Substitutions in an Antibody Fv Directed at a Putative Se/S Carrier Protein

The starting design is an antibody Fv set against the putative Se/S carrier protein-like domain-containing protein of Bacillota, or possibly one domain of it. All structures and binding effects described here are computed predictions, and none has been measured.

Target: MAIKRELKAVITFSTTTFSLEAERLCKNAMLPGRLIPTPAIISAGCGMAWCTSPENTEDIIKMLQKENIPFQGITELMI

Starting design: VH: EVQLVESGGGLVQPGGSLRLSCAASGYTFTGYDMNWVRQAPGKGLEWMGWIYTRNGLTIYADSVKGRFTFSLDTSKSTAYLQMNSLRAEDTAVYYCARSTYQFGIDYWGQGTLVTVSS VL: DIQMTQSPSSLSASVGDRVTITCKASQNINNFLAWYQQKPGKAPKALIYSASNLQSGVPYRFSGSGSGTDFTLTISSLQPEDFATYYCQQYGPVPYTFGQGTKVEIK

Modelled complex:
Amino acid sequence: MAIKRELKAVITFSTTTFSLEAERLCKNAMLPGRLIPTPAIISAGCGMAWCTSPENTEDIIKMLQKENIPFQGITELMI
Amino acid sequence: EVQLVESGGGLVQPGGSLRLSCAASGYTFTGYDMNWVRQAPGKGLEWMGWIYTRNGLTIYADSVKGRFTFSLDTSKSTAYLQMNSLRAEDTAVYYCARSTYQFGIDYWGQGTLVTVSS
Amino acid sequence: DIQMTQSPSSLSASVGDRVTITCKASQNINNFLAWYQQKPGKAPKALIYSASNLQSGVPYRFSGSGSGTDFTLTISSLQPEDFATYYCQQYGPVPYTFGQGTKVEIK
């Protein structure tokens, strides 16, 4: 079976503290996604990023802004 | 060749409105985010915010939140800046500038001047 | 919000001088730091991304260093075309912010 890759939105953080707070908030709010090791192609930032489906990005960013957890950036990757 | 061309600047009275355009060419528009940056005469650069070109998600700096709106027309590879309730302190050269999360801003437009004066 | 403070605000230098400009962030921004060059009447031009990486087409006399909160732009041998204003920018946590600029003038 070929490894199936899907288009994912990856939300990056400047510090590990922000990434862990983002995970806590997303889990508590039942928002889709998971914390992943920052993919090697992303050559900057802390070692953890939030991975989710692209359609969920807006809700997650709105939650992070409401809770004052600043993100760094957003990119899309086939994972 | 990457090009960003701002247009729509000019003279406007306080309280007025103005819409700026940023026409992008030479690259895949949705592969980069679009920033708006302004510079008052003789002053430094001020980040106004950005728009995530894949879905239109926006982040605004506090100084412009509520009065300015970013938008896109991806079919024309164009970003827009709608400015309302303009004040004299909004007088500046307005730049669009593309970026990615990794490389920051790598290309700037030439800028368009907005003068807010009676 | 993260405040970016550049030092010095201005400097005078001669062609061939080594020039150093510093940029300090009020909080840890990791390596999400860029440098831009702006000449009068022109748009800024990107020089450095991720604190130390040269943008395409930028001469090797430009270099960047630092991480966390303290960053440096160095021009190893100043050329006539390098007289300009230099800005740092953090692109770590939103909202992104610029330093106030450093003007490099002919002595």
């Amino acid at each position: 079976m070929a490894i199936k890759r899907e288009l994912k939105a990856v939300i990056t953080f400047s510090t590990t503290t922000f990434s862990l707070e983002a995970e806590r908030l997303c889990k508590n709010a039942m928002l889709p996604g998971r914390l992943i090791p920052t993919p090697a192609i992303i050559s900057a930032g802390c070692g953890m990023a939030w991975c989710t489906s692209p359609e969920n990005t807006e809700d997650i960013i709105k939650m992070l802004q409401k809770e004052n957890i600043p993100f760094q950036g957003i990119t899309e990757l086939m994972i | 060749e990457v090009q960003l061309v701002e247009s729509g600047g000019g003279l406007v009275q306080p309280g007025g409105s103005l819409r700026l355009s940023c026409a992008a060419s030479g690259y895949t528009f949705t592969g980069y985010d679009m920033n708006w940056v302004r510079q008052a005469p003789g002053k430094g650069l001020e980040w106004m915010g950005w728009i995530y070109t894949r879905n239109g998600l926006t982040i605004y700096a506090d100084s412009v939140k509520g009065r300015f709106t970013f938008s896109l027309d991806t079919s024309k590879s164009t970003a827009y800046l709608q400015m309302n309730s303009l004040r004299a302190e909004d007088t500046a050269v307005y730049y669009c500038a593309r970026s990615t999360y990794q490389f920051g801003i790598d290309y700037w437009g030439q800028g368009t001047l907005v003068t807010v004066s009676s | 919000d993260i405040q970016m403070t550049q030092s010095p605000s201005s400097l005078s230098a001669s062609v061939g001088d080594r020039v150093t400009i510093t940029c300090k962030a009020s909080q840890n921004i990791n390596n999400f730091l860029a440098w831009y060059q702006q000449k009068p009447g022109k748009a800024p031009k990107a020089l450095i991304y991720s604190a130390s990486n040269l943008q395409s087409g930028v001469p090797y006399r430009f270099s960047g260093s630092g991480s966390g909160t303290d960053f440096t732009l160095t021009i190893s041998s100043l050329q006539p075309e390098d007289f300009a204003t230099y800005y740092c920018q953090q692109y770590g946590p939103v909202p992104y912010t610029f330093g106030q600029g450093t003007k490099v003038e002919i002595k």

Antibody residues are marked HC (heavy chain) or LC (light chain) and numbered sequentially along each chain; unmarked numbered residues belong to the target. The Fv sits across the segment from Phe71 to Glu76, most of which is a strand. LC Tyr91, LC Val94 and LC Tyr96 form hydrogen bonds at the Phe71 and Gln72 end, HC Trp50 and HC Tyr52 cover Ile74, and HC Arg54 makes a salt bridge with Glu76. HC Leu57 and HC Ile59 reach a neighbouring helix, while CDR-H3 and CDR-L1 meet the loops around Ser43 and Ser14.

Trial 1. The substitution HC Tyr101 to Gln alters a CDR-H3 residue that lies against Ile42, Gly73 and Thr75 and hydrogen-bonds to Gln72 through its backbone. The variant ranks better and is carried forward. The glutamine bonds to Gln72 and rests against it and Gly73, while HC Tyr52 gains a hydrogen bond to Glu76. A flexible amide may suit this partly polar strand better than a bulky ring.

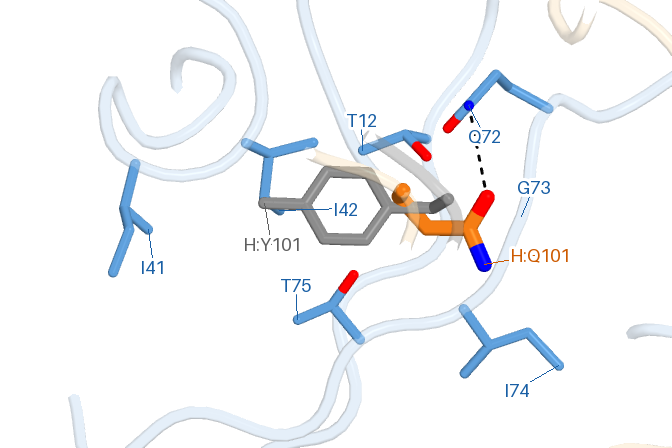
HC Tyr101 to Gln near Ile42, Gln72 and Gly73, with the old side chain gray, the new one orange and target residues blue. Here and below, any dashes link polar atoms that lie close in one sampled model; the text goes by what most predictions agree on, which may be fewer bonds.

Trial 2. HC Leu57 to Ile, in CDR-H2, is paired with LC Tyr91 to Asn, in CDR-L3. The leucine touches Ile61 on the helix, and the tyrosine's backbone bonds to Gln72. The pair ranks far worse than the best design so far. Isoleucine reaches Thr57, Glu58, Ile61 and Ile74, and asparagine keeps the backbone bond. Hydrogen bonds appear elsewhere, but those from HC Tyr52 to Glu76 and HC Gln101 to Gln72 disappear, possibly outweighing the gains.

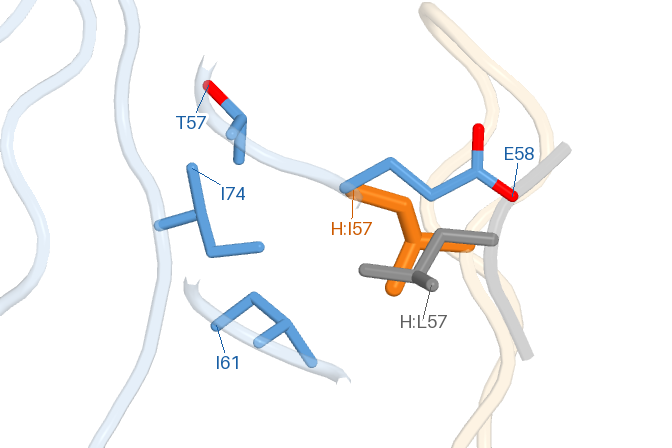
HC Leu57 to Ile beside Thr57, Glu58, Ile61 and Ile74.

Trial 3. LC Tyr91 to Asn is made alone, at the residue whose backbone bonds to Gln72. This design ranks worse. The bond survives and HC Gln101 even gains contacts, so the interface offers no clear explanation. The milder decline suggests that HC Ile57 added to the penalty in trial 2.

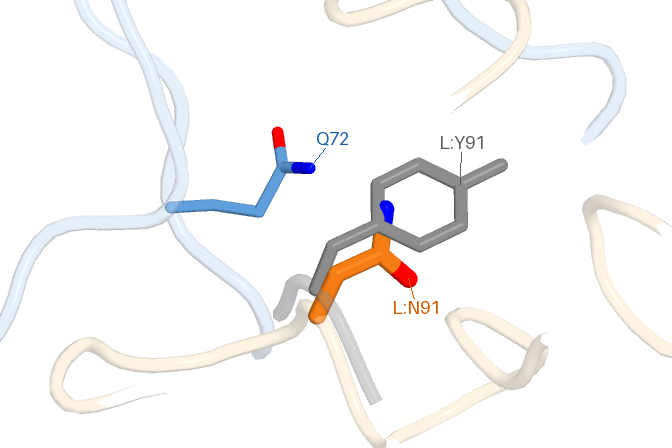
LC Tyr91 to Asn beside Gln72.

Trial 4. LC Tyr91 to Leu places an aliphatic side chain behind the same backbone bond to Gln72. The ranking is about the same, and tyrosine stays. The bond again persists, while HC Gln101 trades Gln72 for Thr12, Ile42 and the Ile74 backbone. The ring appears dispensable, and in this background leucine may replace its hydrophobic bulk better than asparagine does.

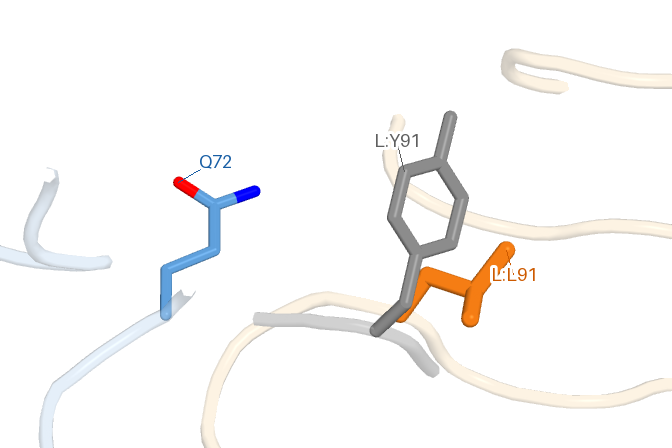
LC Tyr91 to Leu beside Gln72.

Trial 5. HC Tyr52 to Leu changes a CDR-H2 residue that covers Ile74 and hydrogen-bonds to Glu76. The result ranks far worse. No reliable placement of the Fv emerges, so its contacts cannot be read. Leucine has neither a flat ring nor a hydroxyl, and either feature may matter where a hydrophobic residue adjoins an acid.

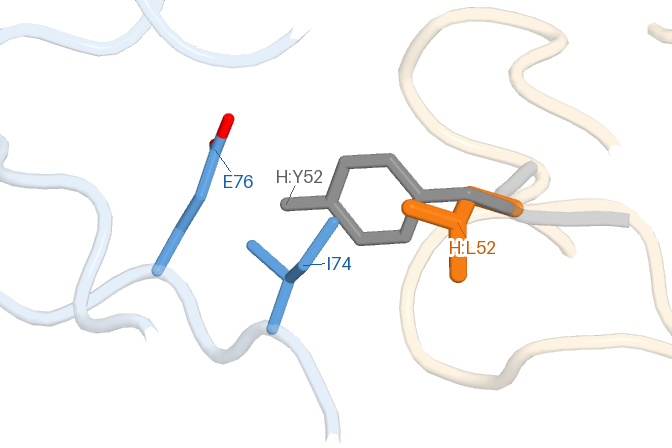
HC Tyr52 to Leu, laid onto the earlier design's pose, with Ile74 and Glu76.

Trial 6. HC Asp33 to Glu, in CDR-H1, accompanies HC Gly104 to Ser, in CDR-H3. The aspartate only grazes Ile74, and the glycine has no lasting target contact. Together they rank better, and both are kept. Glutamate hydrogen-bonds to the Ile74 backbone, whereas serine stays off the target. HC Gln101 moves from Gln72 and Gly73 to the Glu76 backbone, and HC Phe103 gains contact with Thr12. Glutamate's extra methylene plausibly supplies the reach, although neither substitution is tested alone.

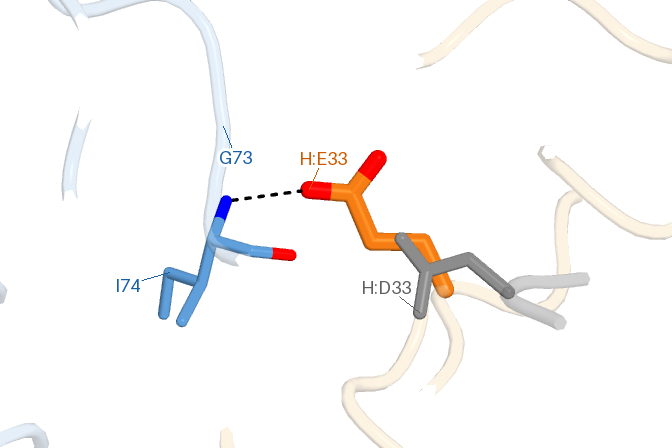
HC Asp33 to Glu near Gly73 and Ile74.

Trial 7. HC Asn55 to Pro is combined with HC Phe103 to Tyr. The asparagine, in CDR-H2, hydrogen-bonds to Thr57; the phenylalanine, in CDR-H3, lies across Thr12 and the strand from Gln72 to Thr75. The combination ranks far worse. Tyrosine adds hydrogen bonds to Thr12 and the Gly73 backbone, but proline makes no sustained contact. Losing the Thr57 bond or stiffening CDR-H2 could be responsible, though the tyrosine cannot be excluded.

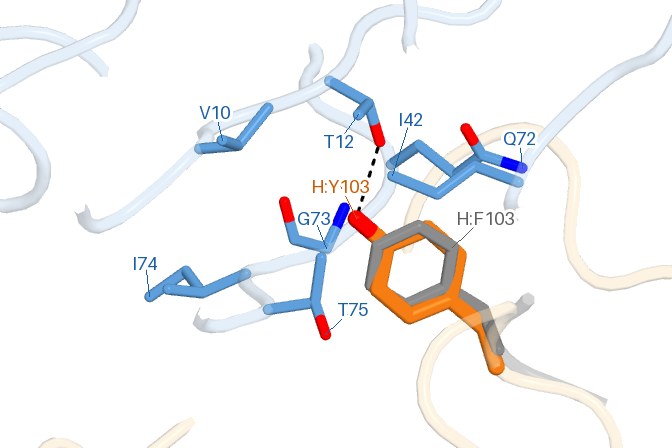
HC Phe103 to Tyr among Thr12, Ile42 and Gln72 to Thr75.

Trial 8. LC Gly92 to Arg affects a CDR-L3 residue that lightly brushes Ser14, Phe71 and Gln72. It ranks far worse than the best design so far, and the arrangement of the complex becomes uncertain. There may be no room for a side chain here, or the loop may need a backbone shape that glycine adopts most easily.

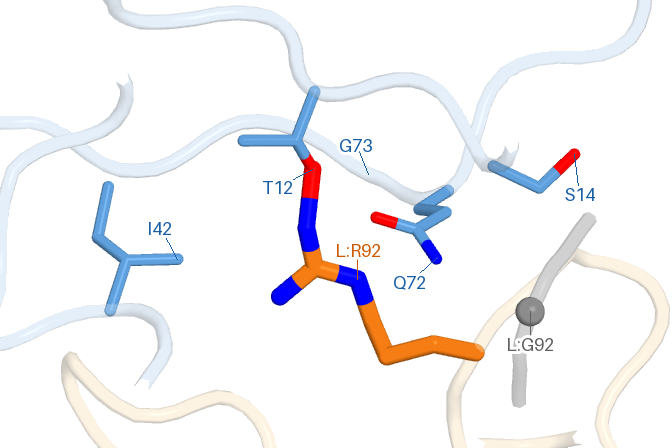
LC Gly92 to Arg near Thr12, Ser14 and Gln72.

Trial 9. HC Leu57 to Ile and LC Tyr91 to Asn are applied to the design now carrying HC Glu33 and HC Ser104. Here the leucine touches Glu58 and Ile61, and the tyrosine's backbone bonds to Gln72. The pair ranks better and is carried forward. Isoleucine settles against Ile61 and Lys62, asparagine preserves the backbone bond, and LC Phe32 shifts from Ser14 to Ser43. Unlike in trial 2, HC Tyr52 keeps its bond to Glu76, which may help explain why identical substitutions fare so differently in a new background.

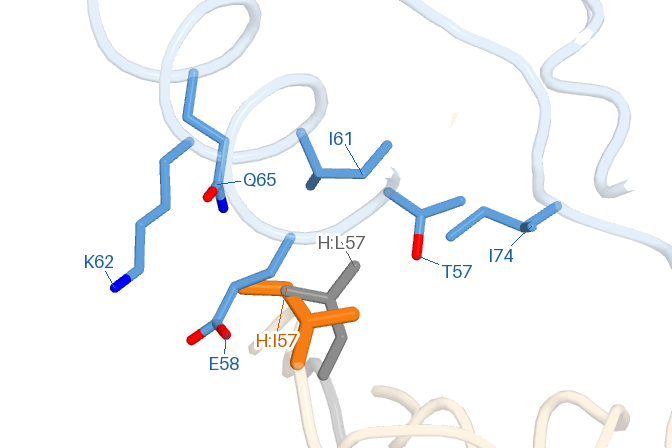
HC Leu57 to Ile beside Glu58, Ile61 and Lys62.

Trial 10. HC Tyr52 to Phe and HC Arg54 to Tyr both fall in CDR-H2. The original tyrosine contacts Thr57, Ile74 and Glu76, hydrogen-bonding to the last; the arginine touches Pro54 and forms the salt bridge with Glu76. The variant ranks far worse and cannot be placed with confidence. Removing both the hydroxyl and the positive charge probably leaves the Glu76 carboxylate poorly partnered.

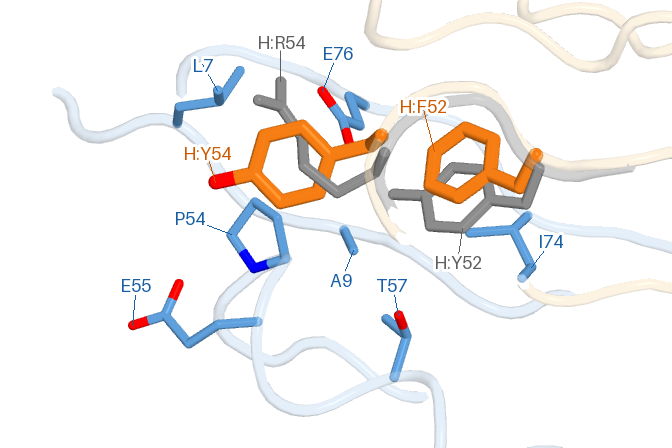
HC Tyr52 to Phe and HC Arg54 to Tyr, laid onto the earlier design's pose, with Pro54, Ile74 and Glu76.

Trial 11. LC Asn91 to Gln lengthens, by one methylene, the residue whose backbone bonds to Gln72. The design ranks far worse. Glutamine merely skims Gln72, and despite some gains elsewhere, HC Trp50 leaves Ile74 and HC Gln101 loses the Glu76 backbone. Of the residues tried here, only glutamine gives up the backbone bond, suggesting that it displaces the loop.

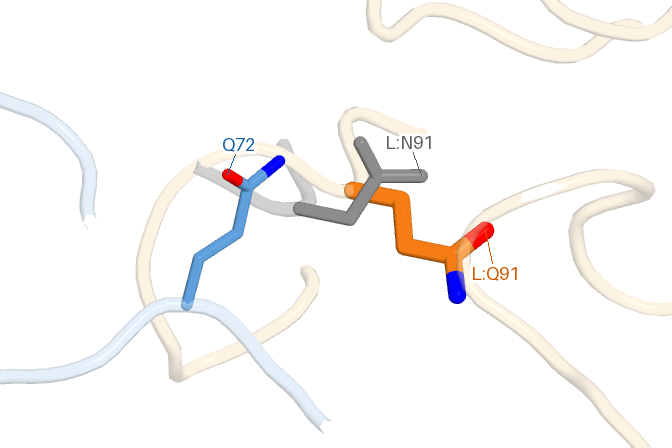
LC Asn91 to Gln beside Gln72.

Trial 12. HC Ile57 to Thr puts a smaller, polar residue where isoleucine meets Ile61 and Lys62. The ranking is essentially unchanged, and isoleucine is retained. Threonine touches only Ile61, the contact shared by every residue tried here, so reaching Lys62 seems to matter little.

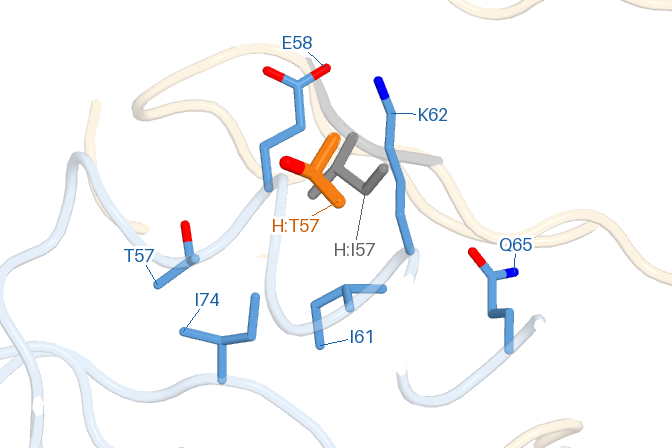
HC Ile57 to Thr beside Ile61 and Lys62.

Trial 13. HC Phe103 to Leu replaces the ring spanning Thr12 and Gln72 to Thr75. The variant ranks about level with the best design so far, which keeps phenylalanine. Leucine covers just Gln72 and Gly73, and HC Gln101 exchanges its bond to Glu76 for one to Thr75. Partial hydrophobic cover of the strand apparently suffices.

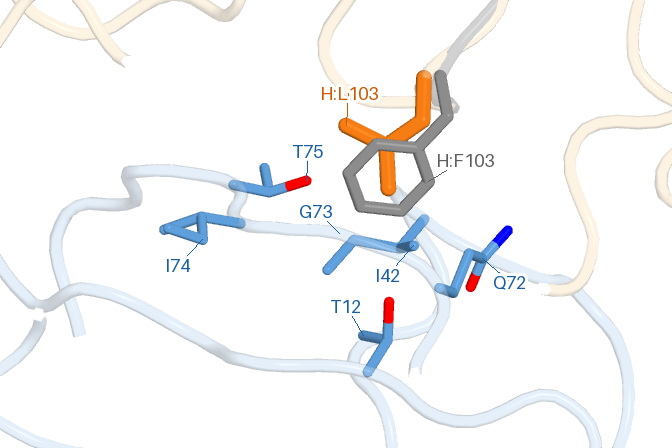
HC Phe103 to Leu over Thr12 and Gln72 to Thr75.

Trial 14. HC Tyr52 to Phe is joined by HC Phe103 to Val. The tyrosine contacts Thr57 and Ile74 and bonds to Glu76, while the original phenylalanine covers Thr12 and the strand. This pair ranks far worse. The Fv shifts: HC Phe52 still touches Ile74 and Glu76 but lacks the hydrogen bond, valine makes no stable contact, and HC Gln102 releases Ile41 and Ile42. Both the missing hydroxyl and valine's short reach may contribute.

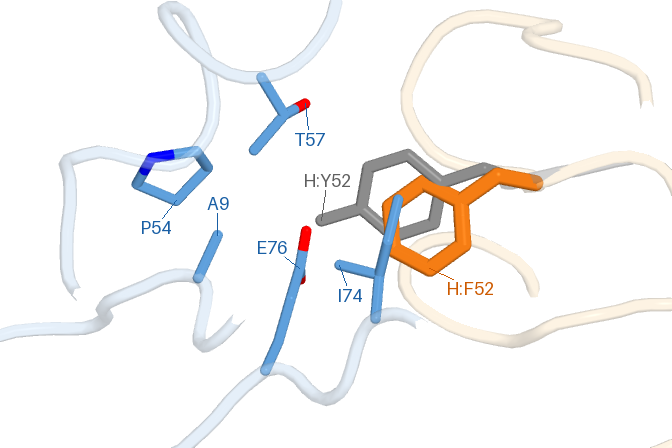
HC Tyr52 to Phe near Thr57, Ile74 and Glu76.

Trial 15. HC Gln102 to Pro alters a CDR-H3 residue that bonds to the Ile41 backbone and leans on Ile42. The substitution ranks worse. Proline keeps the Ile42 contact but cannot donate a hydrogen bond. Its neighbours also rearrange, HC Gln101 losing Glu76 and HC Phe103 losing Thr12 and Gln72, which suggests that the constrained backbone reshapes the loop.

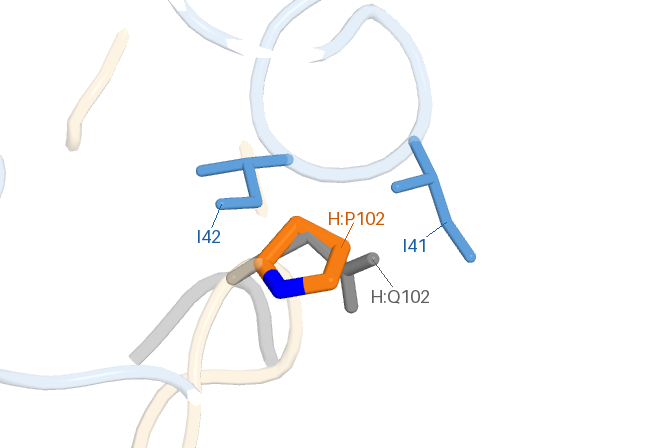
HC Gln102 to Pro beside Ile41 and Ile42.

Trial 16. HC Tyr52 to Ser is made with LC Gly92 to Pro. The tyrosine engages Thr57, Ile74 and Glu76, and the glycine sits just within reach of Ser14, Phe71 and Gln72. The design ranks far worse, with no dependable model of the complex. Serine is probably too short to stand in for tyrosine, and proline may crowd or distort CDR-L3, but their effects cannot be separated.

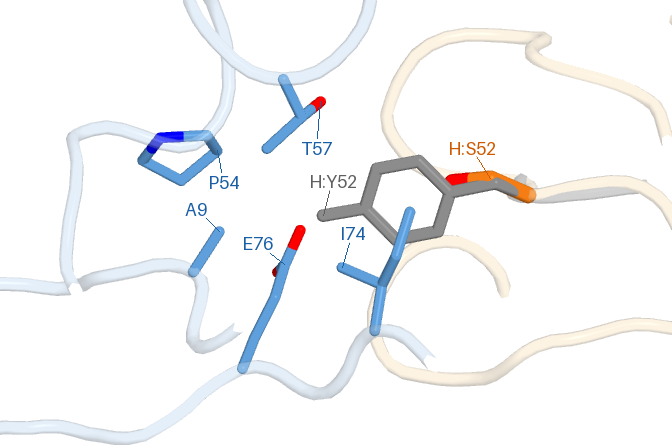
HC Tyr52 to Ser, laid onto the earlier design's pose, with Thr57, Ile74 and Glu76.

The best design overall comes from trial 9. It carries HC Asp33 to Glu, HC Leu57 to Ile, HC Tyr101 to Gln, HC Gly104 to Ser and LC Tyr91 to Asn, ranks far better than the start, and has a confidently predicted interface.

Final design: VH: EVQLVESGGGLVQPGGSLRLSCAASGYTFTGYEMNWVRQAPGKGLEWMGWIYTRNGITIYADSVKGRFTFSLDTSKSTAYLQMNSLRAEDTAVYYCARSTQQFSIDYWGQGTLVTVSS VL: DIQMTQSPSSLSASVGDRVTITCKASQNINNFLAWYQQKPGKAPKALIYSASNLQSGVPYRFSGSGSGTDFTLTISSLQPEDFATYYCQQNGPVPYTFGQGTKVEIK

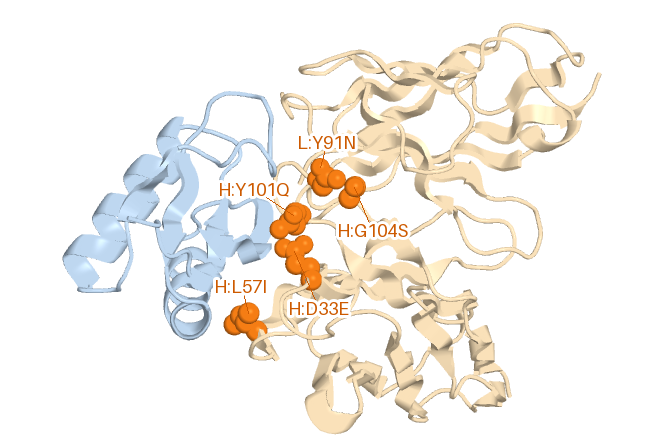
The whole final complex, with the target pale blue, the binder pale orange and side chains that differ from the start as orange spheres.

The predictions favor a binder that hydrogen-bonds along the target backbone from Phe71 to Glu76, here through LC Val94, LC Tyr96, HC Glu33 and HC Gln101. They favor HC Tyr52, whose ring covers Ile74 alongside HC Trp50 and whose hydroxyl joins HC Arg54 at Glu76. HC 103 suits phenylalanine or leucine, HC 102 a donor able to reach the Ile41 backbone, and LC 92 glycine. HC 57 accepts isoleucine or threonine against Ile61, while LC 91 should preserve its backbone bond to Gln72; the effect of changing these two together depends on the rest of the design. The predictions disfavor stripping Glu76 of its polar partners, placing glutamine at LC 91, and introducing proline at HC 102 or, on the weaker evidence of paired substitutions, in the other contact loops tested.